# A helical minibinder against cysteine dioxygenase

The starting design was a 66-residue minibinder whose three helices and tail lay across strands and loops of cysteine dioxygenase from Thermoleophilia. All structures and binding effects described here were computed, not measured.

Target sequence: MIDPLALARELAAEPGVWRAHVHHDPEQRTFELLRDDDEVTAWVICWMDDHDTGFHDHDVPSGAVAVVQGHVVEERLRLNGTPSERVAGPGDTFGFGPDDIHRVRHAGGPPAVTIHVYSPPLRRQGAYLVEPDGTLRRFVLSETEELRPLST

Starting binder: MKTEDEKFVERIVEIGILLLDDQDNPELRAEQAQLFAKATEEQREQVRAQKLEFLRKNGLGDEYIR

In silico complex, binder last:
């Protein structure tokens, strides 16, 4: 249907689409809705300092992130070692499938701005954390709750 | 003997596990997308439960997921 990676690149290439939505807040990531229709949701997310999503999934959709300013780090779990990390900066885009678990955090330095695209529309997310008794749990959150750090 | 439903769910879980160490495999990504498009909400819940159990058994959560 809609390819989130292609759409994220397209939106990123048009500053007039996203620049007016850029707003930084040292207390938390900000996010602004770019598009919400039957096929996609898309957001502008702004990062600074130690902003961090924690590990999460997106429930139903596939998605993509395009970086338009600054740098972020994406972490993914691996069976054979510590989580993989990739640093993404302006012009970079990365995708993820349904049920993928990843973490995105500000890479330090200048504030970052990313465009996030989901198809079908993002409505729920799964946040992962370890409870005090050591049990790994998944919690269902709304699309706005997933954009807040869980472990910071 | 496994039902067709159980086989369907298990394949989705298997793809997710295979992608952990082969994140950009285009064939696995395409199959993942096709299977998830067919999955019911109940099947997605089963996938999530089985994947969570896999993570627990392999210690992937206790040091890296906070």
């Amino acid at each position: 249907m809609i390819d989130p990676l292609a759409l994220a690149r397209e939106l990123a290439a048009e500053p007039g689409v996203w620049r007016a939505h850029v707003h930084h807040d040292p207390e938390q990531r900000t996010f602004e809705l770019l598009r919400d229709d039957d096929e996609v949701t898309a957001w502008v997310i702004c990062w600074m300092d130690d902003h961090d999503t924690g590990f999460h999934d997106h429930d139903v959709p596939s998605g993509a992130v395009a970086v338009v300013q600054g740098h972020v780090v994406e972490e993914r779990l691996r069976l054979n070692g510590t989580p993989s990390e990739r640093v993404a900066g302006p012009g970079d885009t990365f995708g993820f499938g349904p049920d993928d678990i990843h973490r995105v955090r500000h890479a330090g330095g200048p504030p970052a701005v990313t465009i996030h695209v989901y198809s079908p529309p993002l409505r729920r997310q799964g946040a992962y954390l370890v409870e005090p008794d050591g049990t790994l749990r998944r919690f269902v959150l709304s699309e706005t709750e997933e954009l807040r750090p869980l472990s910071t | 003997m496994k039902t067709e439903d159980e086989k369907f769910v298990e394949r989705i879980v298997e793809i997710g596990i295979l992608l952990l160490d082969d994140q950009d495999n285009p064939e696995l990504r395409a199959e993942q997308a096709q299977l998830f498009a067919k999955a019911t909400e109940e099947q997605r819940e089963q996938v999530r439960a089985q994947k969570l159990e896999f993570l627990r058994k392999n210690g992937l959560g206790d040091e890296y997921i906070r």

Binder Leu20, Asp21, Phe54 and Leu60 surrounded Leu79 on a target loop, while helix 2 met target Pro98, Asp99 and Asp100. On helix 3, Arg48 sat among charged target side chains, and Leu52 and Leu55 rested against target Leu136. Each round edited the best design so far, called the reference.

## Around the target's Leu79 loop

In round 1, our calculations indicated that Leu55Met/Leu60Ile was neutral toward complex formation, so it was not kept. Both positions held their partners, with Met55 adding target Ile101 and Ile60 adding target Leu77. Losses elsewhere, including binder Asp21's hydrogen bond to target Asn80, may have offset this.

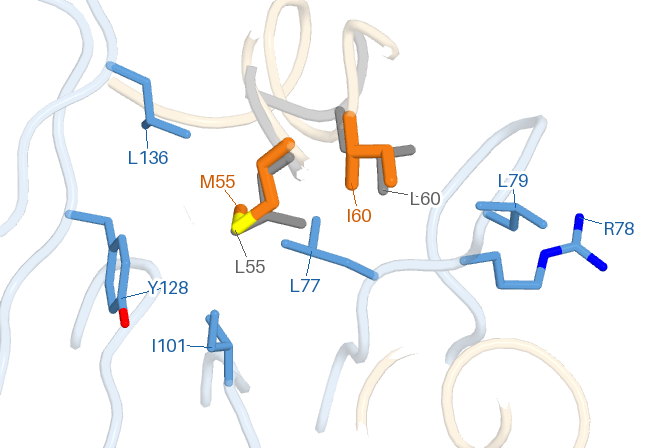
Leu55Met/Leu60Ile near target Leu77, Leu79, Ile101 and Leu136, with old side chains gray, new ones orange and target residues blue. The close-ups each come from a single predicted structure, whose polar contacts are dashed; the text counts only contacts that most of the models share.

Round 2's Leu20Asn/Leu52Asp/Leu60His variant was predicted to bind far less strongly. Asn20 and His60 found hydrogen bonds to target Asn80 and Gly81, but Asp52 lost target Tyr128 and only grazed Leu136. The binder shifted, and its Asp21 let go of the loop. The polar contacts apparently could not replace three leucines on largely nonpolar surfaces.

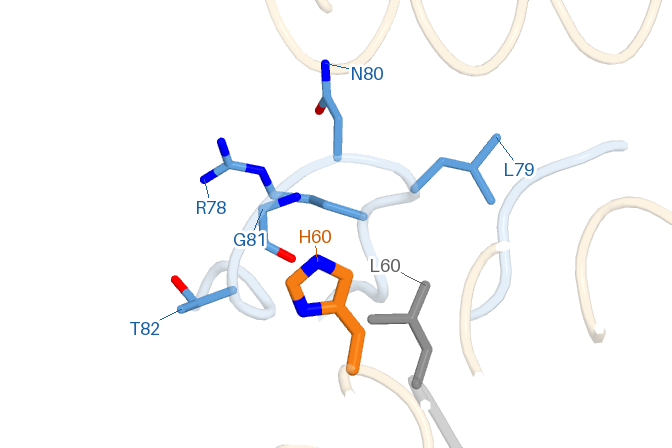
Leu60His beside target Leu79, Asn80 and Gly81.

Edited by Leu20Tyr/Gln23Met/Gly61Val in round 3, the binder was expected to bind less strongly. Met23 stayed against target Arg76, and Val61 met target Val130 and Leu136 more fully than glycine had. However, Tyr20 lost target Arg78, and binder Arg56 and Ile65 each gave up some packing, perhaps to accommodate the added bulk.

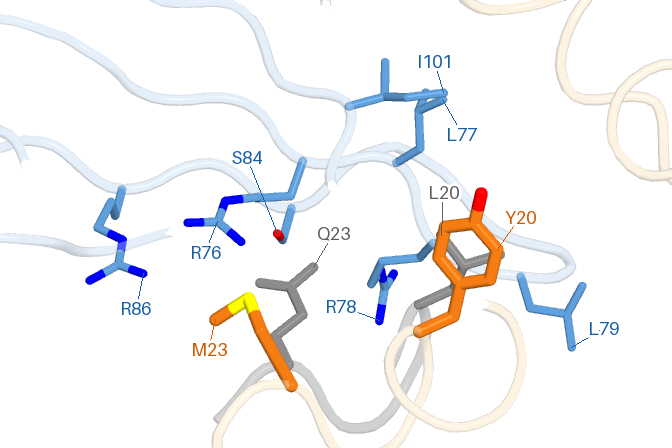
Leu20Tyr and Gln23Met near target Arg76, Leu77, Arg78 and Leu79.

## The aspartate cluster and neighboring strands

In round 4, the sequence containing Arg48Phe/Arg56Gln bound more tightly in the model and became the reference. Arg48 had formed a salt bridge with target Asp59, but close to the like charges of target Arg124 and Arg138. Phe48 lay against target Asp57, Asp59, Asp99 and Arg138, plausibly filling the site without that repulsion. Gln56 kept the hydrogen bond to target Leu136's backbone and added one to Gly134. Either edit could have contributed.

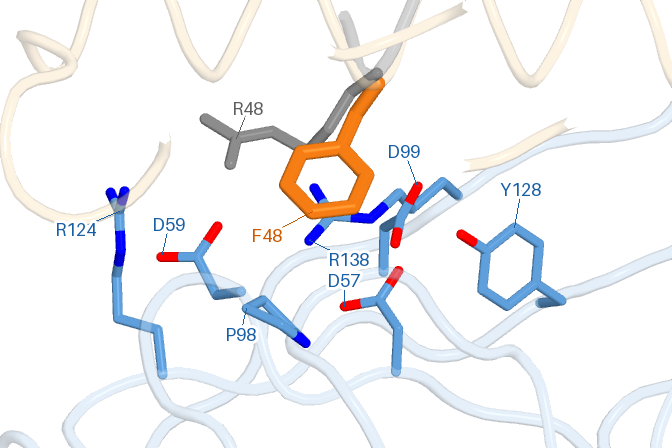
Arg48Phe among target Asp57, Asp59, Asp99, Arg124 and Arg138.

For predicted binding, round 5's Phe36Ser/Leu52Ile/Ile65Trp was neither a gain nor a loss, and the reference stood. Ser36 lost target Asp99 and Ile52 lost target Arg137, while binder Gln32 and Tyr64 found new hydrogen bonds. Trp65 touched the same residues as isoleucine had, suggesting room for a larger hydrophobic group.

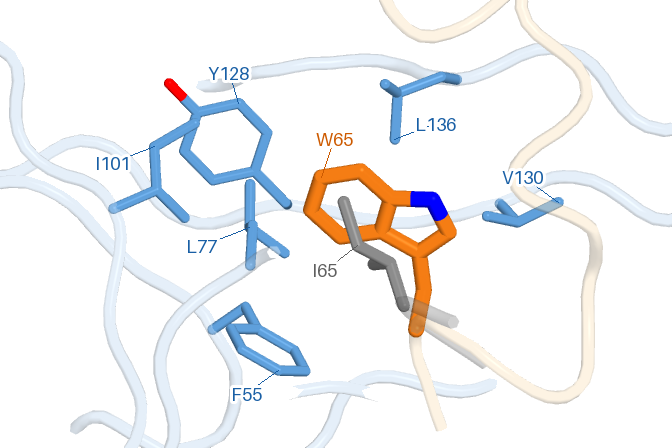
Ile65Trp against target Phe55, Leu77, Tyr128, Val130 and Leu136.

With Gly16Leu/Phe36Arg/Leu55Arg in place in round 6, modelled binding was far worse. Leu16 reached target Asp99, Arg36 formed a salt bridge with it, and Arg55 bonded to target Arg78's backbone. Yet the binder moved, and its Asp21 lost target Leu79. Placing a charge between target Leu79 and Leu136 may have cost more than the new bonds returned.

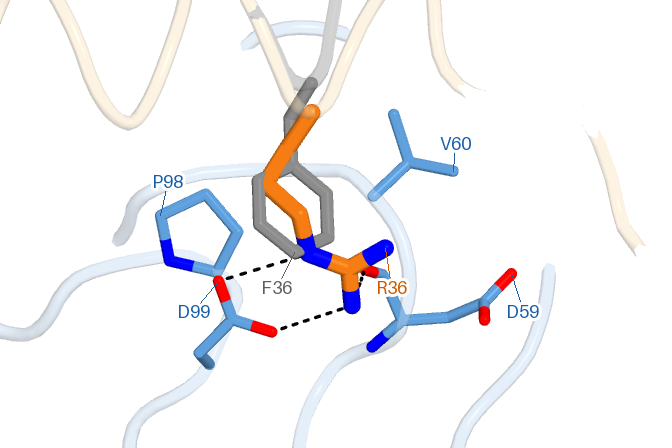
Phe36Arg near target Asp59, Pro98 and Asp99.

Calculations for round 7 indicated that Leu20Lys/Phe36Tyr strongly disfavored complex formation. Tyr36 kept target Pro98 and hydrogen-bonded to Asp99. Lys20, however, touched only target Asn80, where leucine had covered Leu77 through Leu79, and binder Asp21 again lost Leu79. A loosened hold on this loop seemed the likelier cause.

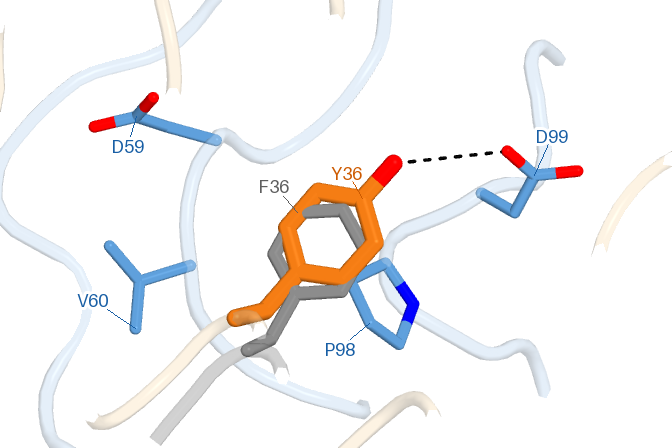
Phe36Tyr beside target Pro98 and Asp99.

The Phe48Trp/Gln56Lys/Leu60Tyr variant of round 8 was computed to bind far less strongly. Trp48 kept phenylalanine's partners and added a hydrogen bond to target Asp59. But Lys56 lost glutamine's bonds to the target backbone, Tyr60 left target Leu79 for Leu77 and Arg78, and binder Asp21 lost hydrogen bonds to the loop. These losses may have outweighed anything the larger ring offered.

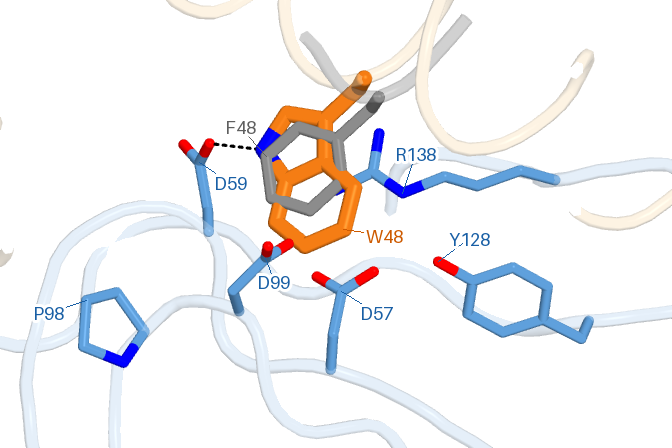
Phe48Trp among target Asp57, Asp59, Asp99 and Arg138.

Given Gln23Ala/Phe48Leu/Gly61Val in round 9, the binder was expected to hold the target less strongly. Val61 again met target Val130 and Leu136, but Ala23 no longer reached target Arg76. Leu48 retained only target Arg138, apparently too small to span the aspartates.

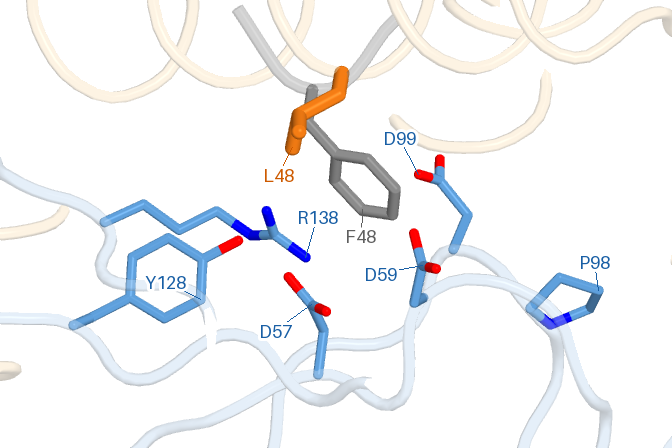
Phe48Leu with target Asp57, Asp59, Asp99 and Arg138.

Round 10's sequence, containing Gln56Arg/Gly61Lys, bound with about the same predicted tightness and was not adopted. Arg56 kept the bond to target Leu136 but not Gly134, and Lys61 found no lasting partner. Restoring arginine at no evident cost hinted that Phe48 had mattered more in round 4, although new contacts from binder Asp62 and Arg66 could have masked a loss.

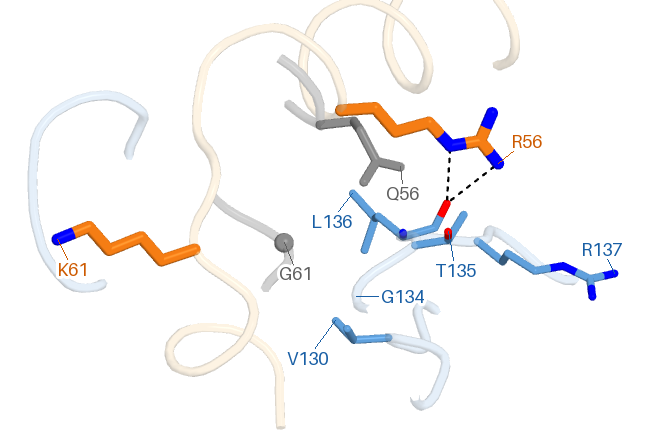
Gln56Arg/Gly61Lys near target Val130, Gly134 and Leu136.

In terms of computed binding, Leu20Ile/Phe48Leu/Asp62Glu in round 11 was a step backward. Ile20 preserved leucine's contacts, and Glu62, like the aspartate before it, only brushed the target. Leu48 again lost the target aspartates, while binder Asp21 lost target Asn80. Either loss could have weakened the interface.

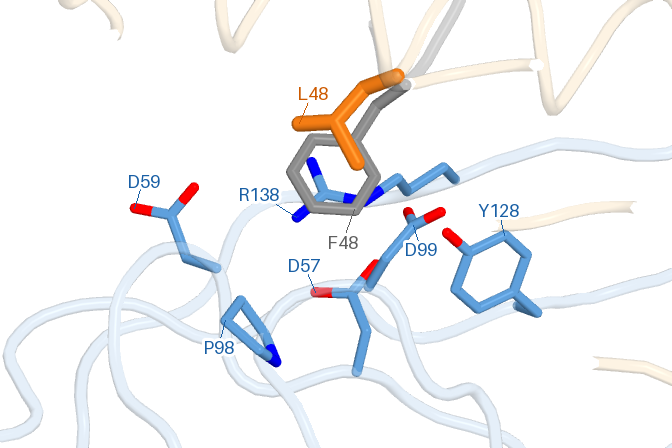
Phe48Leu near target Asp59, Asp99, Tyr128 and Arg138.

With Asp21Asn/Phe48Met in round 12, the binder was predicted to bind worse. Asn21 held target Leu79 but released Asn80. Met48 kept target Asp99 and Arg138 but not Asp57 or Asp59, suggesting that a flexible chain covered this site less well than a flat ring.

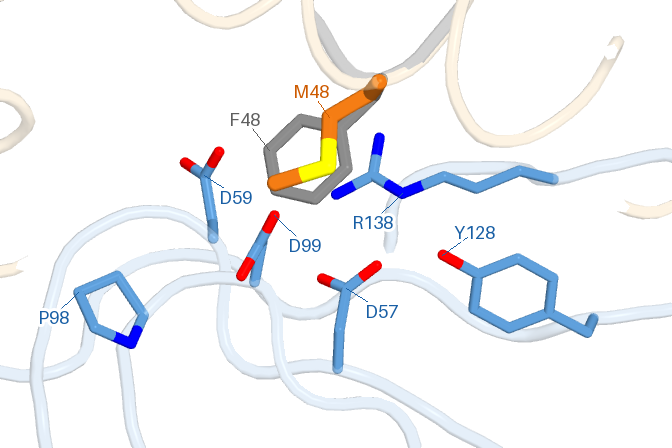
Phe48Met among target Asp57, Asp59, Asp99 and Arg138.

## Helix 2 and the binder's tail

In round 13, our calculations indicated that Gln32Asn/Lys57Glu/Asp62Gln favored complex formation, and it became the reference. Asn32 lost target Pro98 but kept the hydrogen bond to Asp99. Gln62 reached target Gly134's backbone, its amide able to donate a hydrogen bond as aspartate could not. Binder position 57 made no persistent contact before or after. Binder Asp21 lost its bonds to the loop backbone, but Leu20 gained a main-chain hydrogen bond with target Leu79, perhaps compensating. No single edit could be credited.

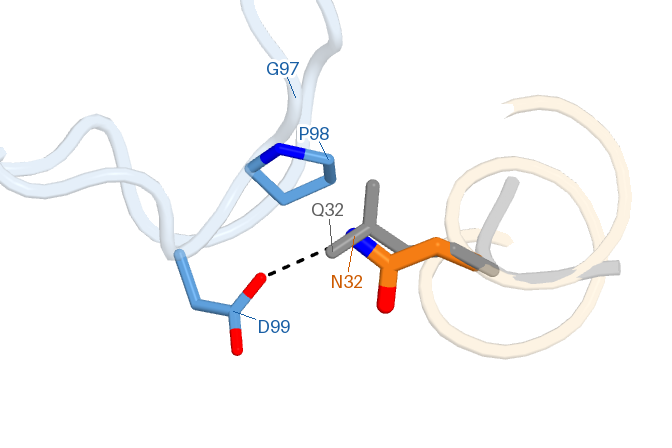
Gln32Asn beside target Gly97, Pro98 and Asp99.

The Ala37Ile/Leu60Ile variant of round 14 was predicted to bind more strongly and was carried forward. Ile37 reached target Pro120, where alanine had made no stable contact, and Ile60 stayed against target Leu79. The added nonpolar contact was a plausible explanation, though neither edit was tested alone.

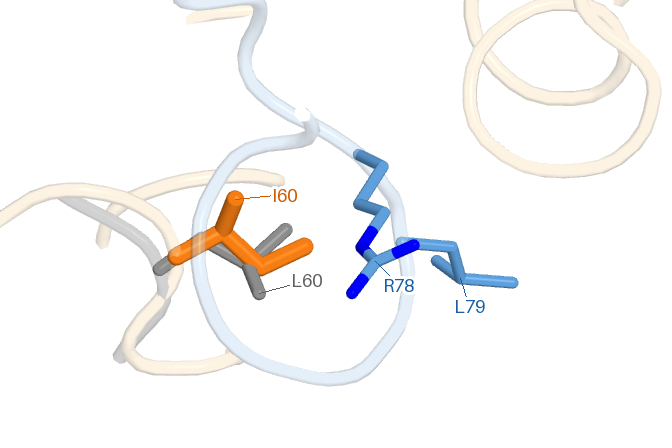
Leu60Ile beside target Arg78 and Leu79.

## The face of helix 3

Edited by Leu52Thr/Phe54Trp in round 15, the binder was expected to bind about as strongly, leaving the reference unchanged. Thr52 kept target Leu136 but lost Tyr128, Arg137 and Arg138. Trp54 remained on target Leu79, and binder Gln56 picked up target Thr135. The contacts did not clearly explain why the lost packing was tolerated.

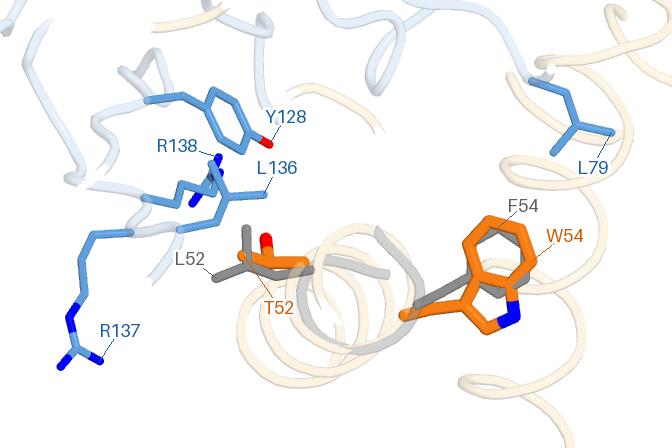
Leu52Thr/Phe54Trp near target Leu79, Tyr128 and Leu136.

In round 16, the sequence containing Asn32Leu/Glu41Pro/Phe48Arg bound more loosely in the model. Leu32 gave up the hydrogen bond to target Asp99, and Pro41 the salt bridge to target Arg124. Arg48 paired with target Asp57 and Asp99 but again sat near Arg138. Its new bonds apparently did not make up for that repulsion and the other losses.

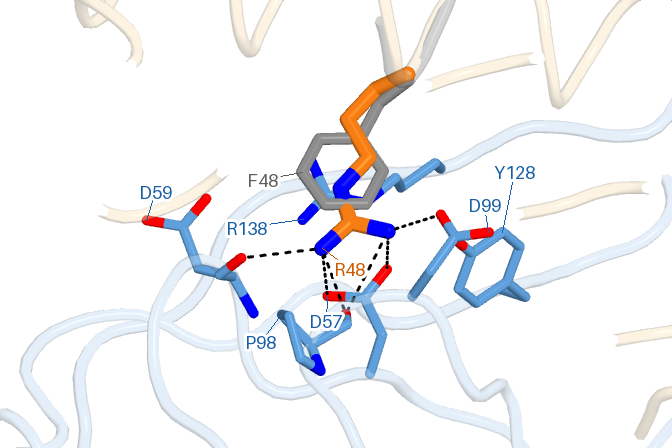
Phe48Arg among target Asp57, Asp59, Asp99 and Arg138.

## The whole interface

The best design came from round 14 and was predicted to bind far better than the start. It carried Gln32Asn/Ala37Ile/Arg48Phe/Arg56Gln/Lys57Glu/Leu60Ile/Asp62Gln.

Final binder: MKTEDEKFVERIVEIGILLLDDQDNPELRAENAQLFIKATEEQREQVFAQKLEFLQENGIGQEYIR

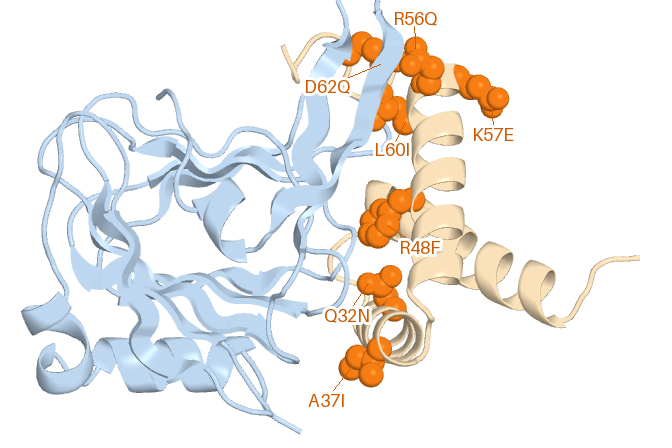
The final complex, with the target pale blue, the binder pale orange and side chains changed from the start as orange spheres.

The predictions favored a nonpolar collar around target Leu79, built from binder Leu20, an aromatic residue at 54 and leucine or isoleucine at 60, together with a hydrogen bond to the loop's backbone. Between the target's aspartates and Arg138, they favored phenylalanine at binder position 48, despite the charged surroundings. Binder Leu52, Leu55 and a large hydrophobic residue at 65 covered the target's Tyr128 and Leu136 strands, while Phe36 and Ile37 met target Pro98 and Pro120.

The favored polar contacts joined binder Asn32 and Lys51 to target Asp99, binder Glu41 to target Arg124, and binder Gln56 and Gln62 to the target backbone around Gly134.

Because edits always came in groups, the cautions are inferences. The predictions argued against polar residues or tyrosine at binder position 20, charges at 52 or 55, rings at 60, and replacing Phe48. New salt bridges or hydrogen bonds generally failed to rescue designs that surrendered packing at these sites.